# Shaping a minibinder for a Streptosporangiaceae transcriptional regulator

Our target is a transcriptional regulator from Streptosporangiaceae, possibly just one domain of it. The site is mostly helical, a surface of methionines and other hydrophobic residues with a few charged ones among them.

Here is the target: MRDEEAVRRFVERMGRMLAAMGVPPMAARVLLTVMTAEEDALSAADLAERLGASSGAISGAVRYLVDMDLLRREPVPGSRRDLYLLSGQSWWEATMSKMNRLQLIADTVEEGIAAVGGPGSRPGHTMAEMRDFFAFCHDEILLMLERWERRKPVHD

And here is the starting binder, 82 residues in three helices: SDRAVRLFQFILALNYFFGLLDLAEEHPDDPESVREIGDLLGVIYDALKALVGGDAASAEEMAEIRRRVERVKRRVRRRRRR

Predicted structure:
Amino acid sequence: MRDEEAVRRFVERMGRMLAAMGVPPMAARVLLTVMTAEEDALSAADLAERLGASSGAISGAVRYLVDMDLLRREPVPGSRRDLYLLSGQSWWEATMSKMNRLQLIADTVEEGIAAVGGPGSRPGHTMAEMRDFFAFCHDEILLMLERWERRKPVHD
Amino acid sequence: SDRAVRLFQFILALNYFFGLLDLAEEHPDDPESVREIGDLLGVIYDALKALVGGDAASAEEMAEIRRRVERVKRRVRRRRRR
């Protein structure tokens, strides 16, 4: 049986934790409200009502979450309203595509090193550090994600 | 834990970084916008290095990065509509 008071406490508590990590406070509350909702998706009006927030605050929050691939925006057939739901598997796919961009940045910086006089030059040394940093981040994040995938239960 | 906070903040900062790269690709012929985006990319790059190096950001530091990103996006888009 769903306990609405416990859900509300969770949303506020976890919302403060996400905000302390740098997520905008209203965006954190919106995300967690969608996550804990019985409905598959909620409209901006639903969110405004449940959170006691202005339409402007909700609009900013959902825009942030969609840009971060944490929510998806889906149109309602026959309506001008959009519904918002968790990205789910789409978030994973978006994250994986971004891993390629880390290596692309490193490769692009590598090309520029020669143009500025090679890694022994002052600008080349700085750019080589940048290349090394992004390549390192690419390798470490990819390894972390691979380890996480190996921990997941296997479906029959 | 402090490591988990740093990882989460790193992902947030990385998303801001890529969003700015996308904005620059959308406005390649506007040198004022490209310079403004590049300056902020440098700020975010320094933040990414600090997070990997063990220095979690405060909520205030992350909020400032977010506010600067939003301000740059608004200014760049306004220039395009001129």

The binder's first helix reaches from target M21, Y64 and M68 to target R101, L102 and I105. Its second covers target F133, and its third lies by the target loop around P24. Every structure we discuss, and every gain, loss or unchanged result, is a computational estimate rather than a measurement. Each trial mutates the best binder so far, the parent sequence.

## Trial 1: L7→M + Q9→V + F18→E + Y45→S

These mutations are predicted to destabilize the complex severely, and are dropped. In the parent sequence, F18 lies against target K98, R101, L102 and I105, and Y45 against target M130, F133 and F134. Binder L7 touches target M144, while Q9 hydrogen-bonds to the target's M21 backbone. The variant cannot be placed reliably, so we can only suspect the loss of two aromatic rings.

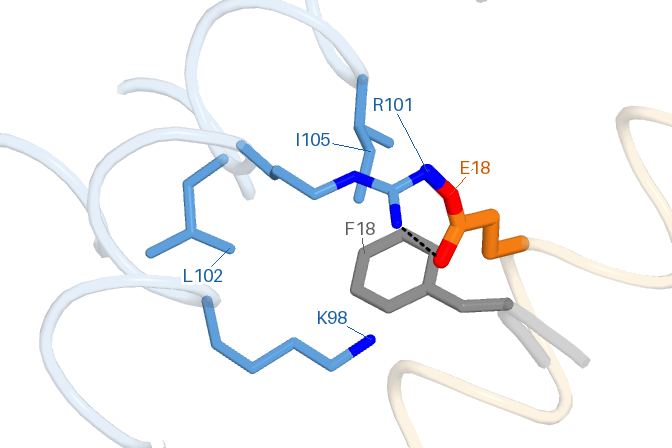
F18→E beside target K98, R101, L102 and I105, with the old side chain gray, the new one orange and target residues blue. In every panel, a dashed line is a polar contact in that particular model; some don't hold up in repeat predictions, and the text doesn't count them.

## Trial 2: F8→M + P28→R

Predicted binding hardly moves, so the parent sequence stays. Binder F8 touches target M21 and V23, whereas methionine, flexible but still hydrophobic, keeps only M21. Position 28, in a binder loop, has no lasting contact either way. The ring at 8 seems dispensable.

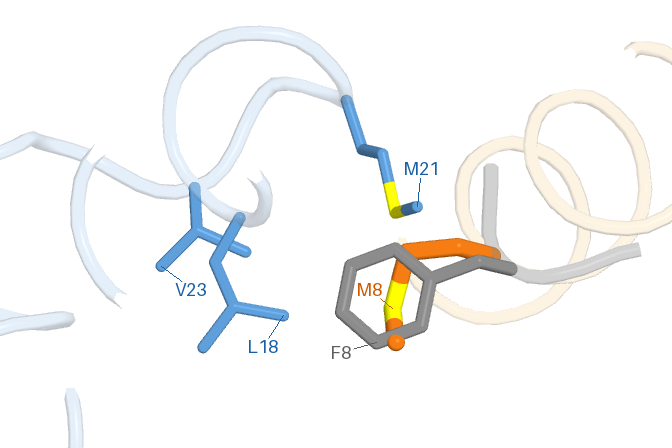
F8→M beside target L18, M21 and V23.

## Trial 3: F17→Y + G19→Q

This pair is predicted to strengthen binding and enters the parent sequence. On the first helix, tyrosine keeps phenylalanine's contact with target F134 and adds I105. Glutamine hydrogen-bonds to the backbone of target D67, where glycine has no steady partner, and binder K73 gains a salt bridge to the same aspartate. Either mutation could supply the benefit.

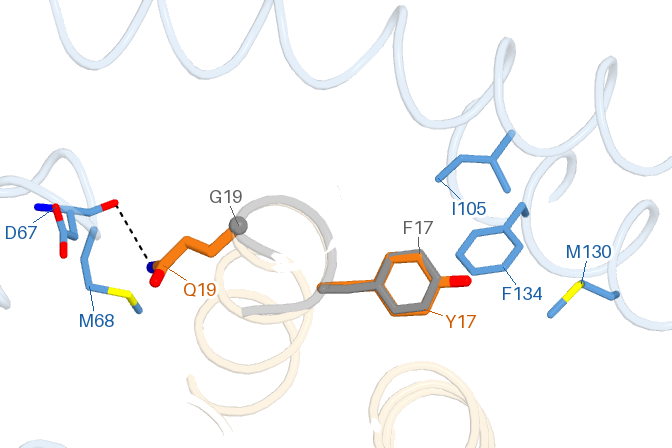
F17→Y + G19→Q beside target D67, M68, I105, M130 and F134.

## Trial 4: L14→V + R66→L

By the model, this variant is about as likely to bind, and it is not kept. Valine retains the contact with target L102 and adds M99. On the third helix, leucine rests on target P24 and Y64 just as arginine does, suggesting that position 66 contributes more through its hydrocarbon than its charge.

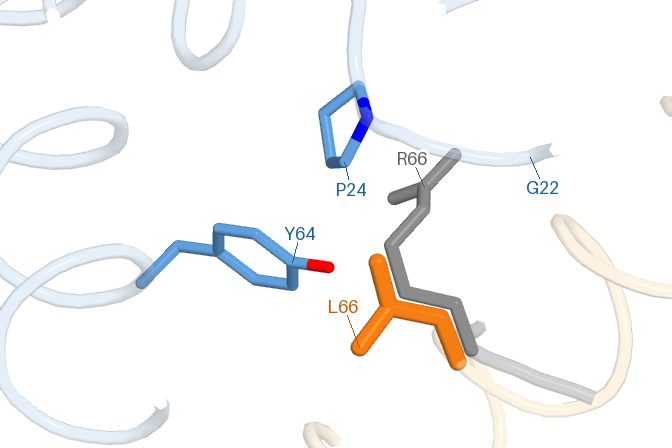
R66→L beside target G22, P24 and Y64.

## Trial 5: F8→Y + Y17→F + K49→S + R66→M

The combination is expected to hurt badly, and we leave it behind. No dependable complex emerges, so we reason from the parent sequence. Serine cannot reproduce binder K49's salt bridge to target E129, and Y8 brings a hydroxyl toward hydrophobic target L18, M21 and V23. The binder's contacts from 17 to target I105 and from 66 to target Y64 may also suffer.

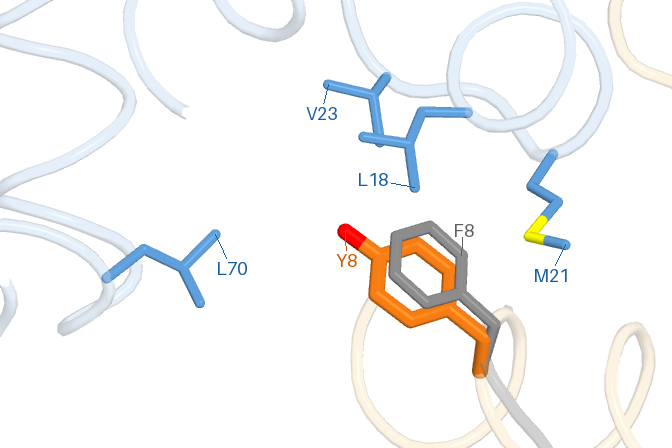
F8→Y beside target L18, M21, V23 and L70.

## Trial 6: F8→T + D22→E

These two are predicted to weaken binding and are discarded. Of target L18, M21 and V23, threonine reaches only M21, and binder Q9 loses its backbone hydrogen bond. Binder D22's salt bridge with target R101 dwindles to a glancing contact. Glutamate has the same charge, so length may matter, though threonine could share the blame.

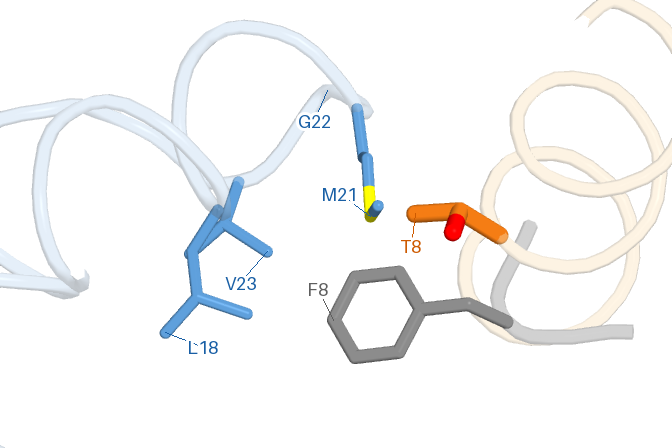
F8→T beside target L18, M21, G22 and V23.

## Trial 7: N15→R + Y16→H

The predicted effect is neutral, leaving the parent sequence in place. Arginine trades asparagine's hydrogen bond to target K98 for one to the D67 backbone and a salt bridge with target D69, but sits near K98's like charge. Histidine loses tyrosine's hold on target Y64 and M68. Gains and losses may cancel.

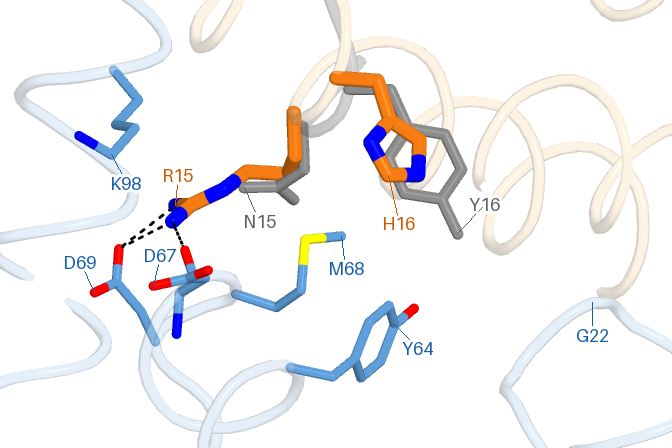
N15→R + Y16→H beside target Y64, D67, M68, D69 and K98.

## Trial 8: Y17→W + V52→Y + M62→V + R66→V

The model finds this variant far less likely to bind, so it is set aside. Two binder side chains grow, 17 against target I105 and F134, and 52 against target F133. Two shorten, 62 by target G22 and 66 by target P24 and Y64. Crowding on one side and gaps on the other are plausible, but the structure is too uncertain to tell.

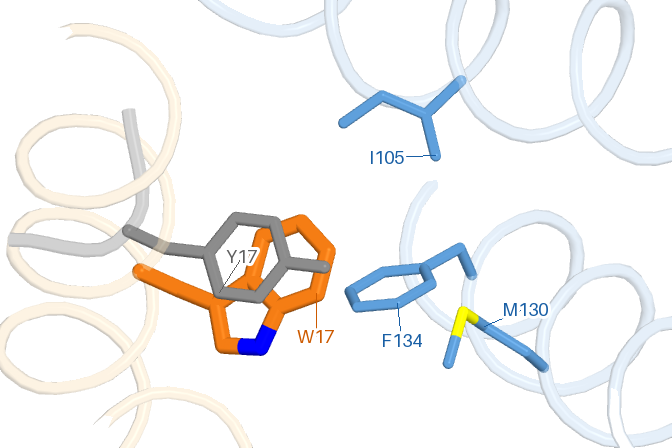
Y17→W beside target I105, M130 and F134.

## Trial 9: Y16→F + D22→Y + L48→E + A59→K

Together these are predicted to impair binding greatly, and none survives. They remove the groups that hydrogen-bond to target Y64 and pair with target R101, and put charges where the binder meets target F133 and A20. Burying an unpaired charge is generally costly, although we have no trustworthy arrangement to confirm that here.

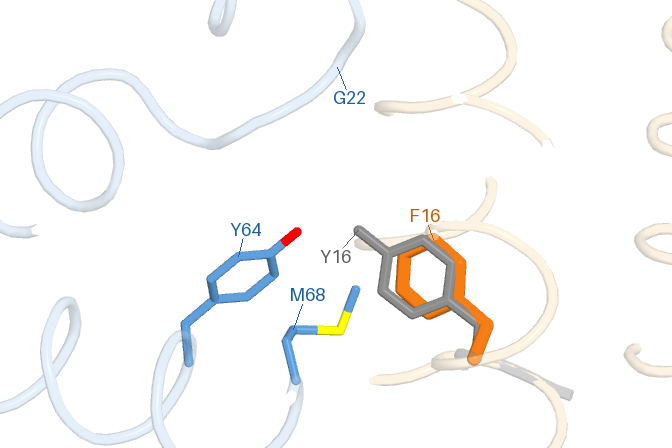
Y16→F, overlaid on the parent sequence's pose, beside target G22, Y64 and M68.

## Trial 10: F18→W + Q19→D

This pair is predicted to weaken binding sharply and is rejected. Tryptophan keeps target R101 and L102, exchanging K98 for I105. Aspartate loses glutamine's hydrogen bond to the target's D67 backbone and only grazes that residue. Repulsion between two acids is one possible cause, and tryptophan's bulk is another.

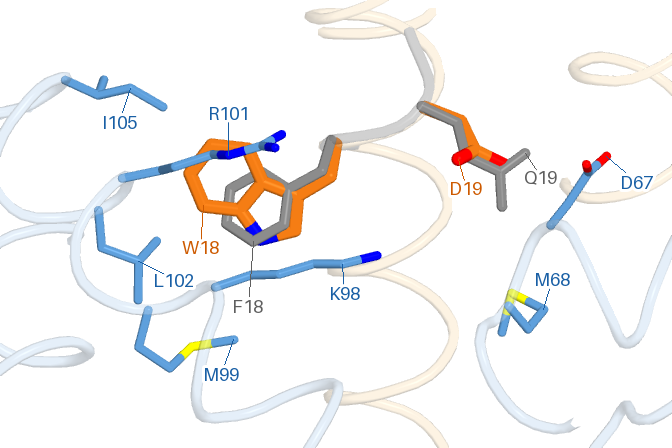
F18→W + Q19→D beside target D67, K98, R101, L102 and I105.

## Trial 11: L12→M + F18→Y + L21→N + Y45→S

A large destabilization is predicted, so the parent sequence stands. Methionine preserves leucine's contacts, and Y18 hydrogen-bonds to the target backbone at K98 and L102. But binder N21 lets go of target I105, and S45 leaves target M130, F133 and F134. The lost hydrophobic packing probably outweighs the new bonds.

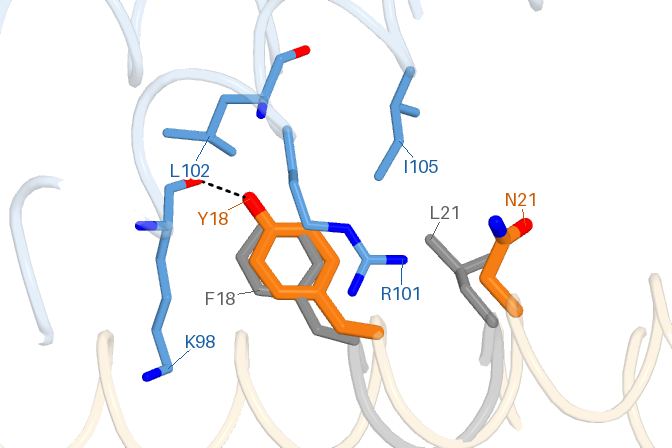
F18→Y + L21→N beside target K98, R101, L102 and I105.

## Trial 12: K49→D + R66→K

By the model, binding becomes much less likely, and neither mutation is retained. Binder K49 lies on target F133 and pairs with target E129, which aspartate would be expected to repel. Lysine at 66, by target P24 and Y64, looks milder. With no reliable placement for the variant, the charge reversal remains only a suspect.

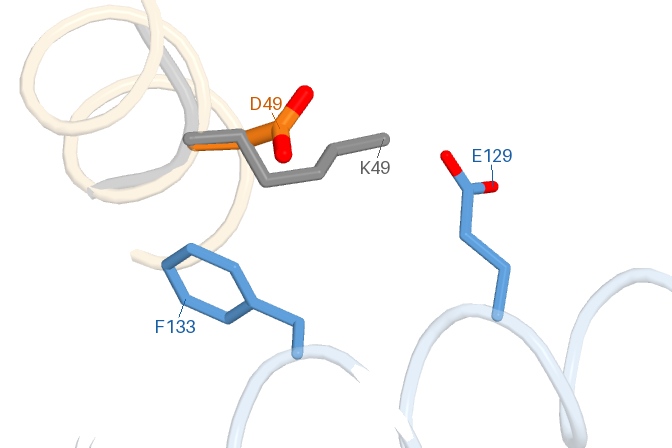
K49→D, overlaid on the parent sequence's pose, beside target E129 and F133.

## Trial 13: F8→L + L14→A

These mutations are predicted to stabilize the complex, and both carry forward. Leucine keeps target M21 while giving up L18 and V23, and alanine touches target M99 instead of L102. Meanwhile, binder L7, F10 and I11 gain contacts with target M144, L102 and T95, respectively. Perhaps smaller nonpolar side chains let the first helix settle more comfortably.

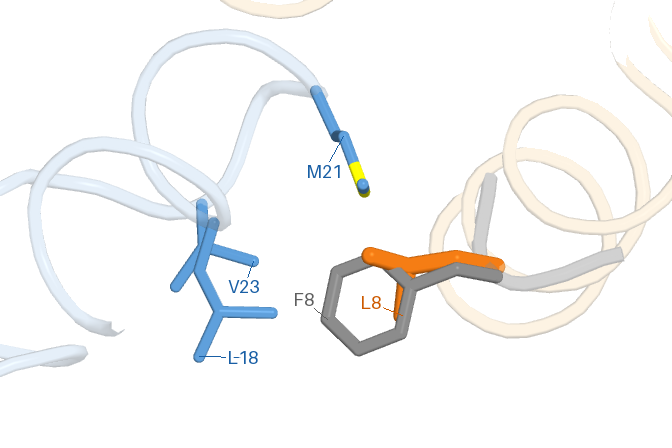
F8→L beside target L18, M21 and V23.

## Trial 14: Y16→Q + Y17→K + F18→Y + R66→E

This set is expected to hurt a great deal and goes no further. In the parent sequence, the three consecutive rings cover target Y64, M68, M99, R101, L102, I105 and F134, while R66 meets target P24 and Y64. Making that aromatic stretch more polar may spoil its packing, but the model offers no convincing complex to inspect.

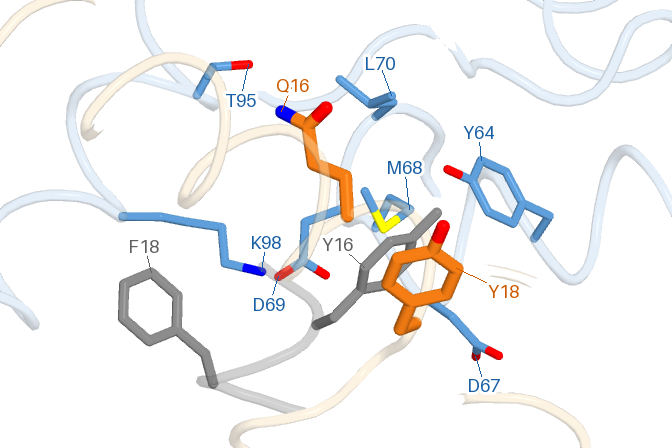
Y16→Q + F18→Y, overlaid on the parent sequence's pose, beside target Y64, M68, T95 and K98.

## Trial 15: I11→V + S33→A + L40→A + V76→A

The combination is predicted to improve binding and becomes the parent sequence. Isoleucine touches target T95, M96 and M99, but valine only T95. The other positions, on the second and third helices, have no persistent target contact before or after. Alanine generally favors helices, but the contacts do not explain this gain.

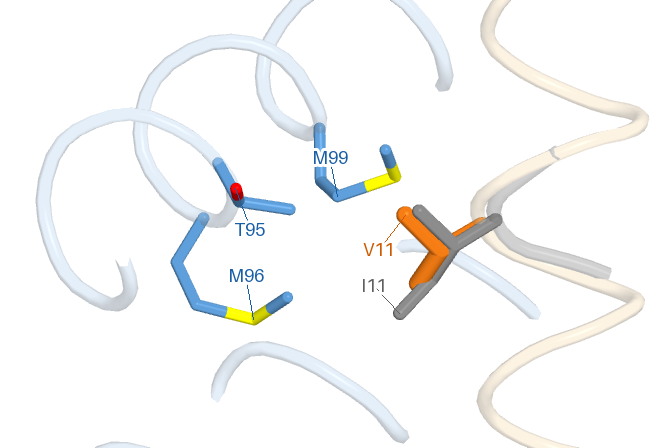
I11→V beside target T95, M96 and M99.

## Trial 16: E64→R + R68→Q

These mutations are expected neither to help nor to hurt appreciably, and are not adopted. Both sit on the binder's third helix without engaging the target, before or after, which may be why their charges matter little.

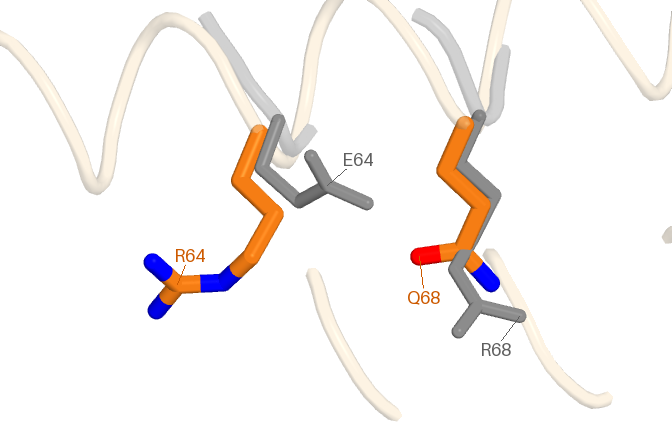
E64→R + R68→Q, with no target residue near enough to draw.

## Trial 17: Y17→L + E64→R

This pair is predicted to impair binding, so we keep the parent sequence. Leucine holds target F134 but loses I105, and binder F10 loses target I141. Binder R64 again makes no steady contact. Since it belongs to the neutral pair in trial 16, the missing ring is the likelier cause.

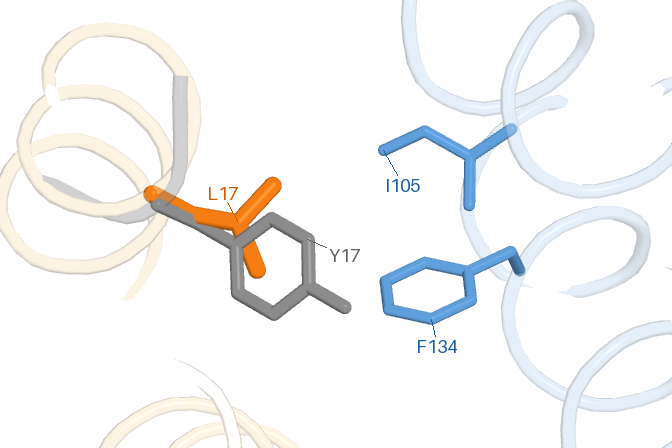
Y17→L beside target I105 and F134.

## What this target wants

The best design comes from trial 15 and is predicted to bind far better than the start. It carries F8→L + I11→V + L14→A + F17→Y + G19→Q + S33→A + L40→A + V76→A.

Its sequence is: SDRAVRLLQFVLAANYYFQLLDLAEEHPDDPEAVREIGDALGVIYDALKALVGGDAASAEEMAEIRRRVERVKRRARRRRRR

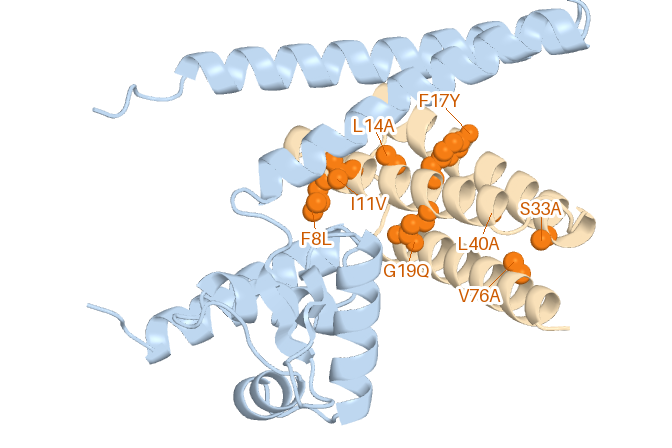
The whole final complex, with the target pale blue, the binder pale orange and side chains that differ from the start as orange spheres.

The predictions favor a first helix with aromatic anchors: binder F10 on target L102, C137 and I141, Y17 on target I105 and F134, and F18 on the target's K98 to I105 stretch. Beside these, they favor modest nonpolar side chains at binder 8, 11 and 14, although none is tested alone. Polar contacts complete the helix, with binder Q9 and Q19 bonding to the backbones of target M21 and D67, and binder D22 pairing with target R101.

On the second helix, the favored design covers target F133 and its neighbors with Y45, L48, K49 and V52. On the third, position 66 supplies hydrocarbon against target P24 and Y64, and binder K73 pairs with target D67.

Our cautions are inferences from grouped mutations. The predictions argue against acids at binder 19, 48 or 49, against small polar residues at 21 or 45, and against giving up the rings at 17 and 18.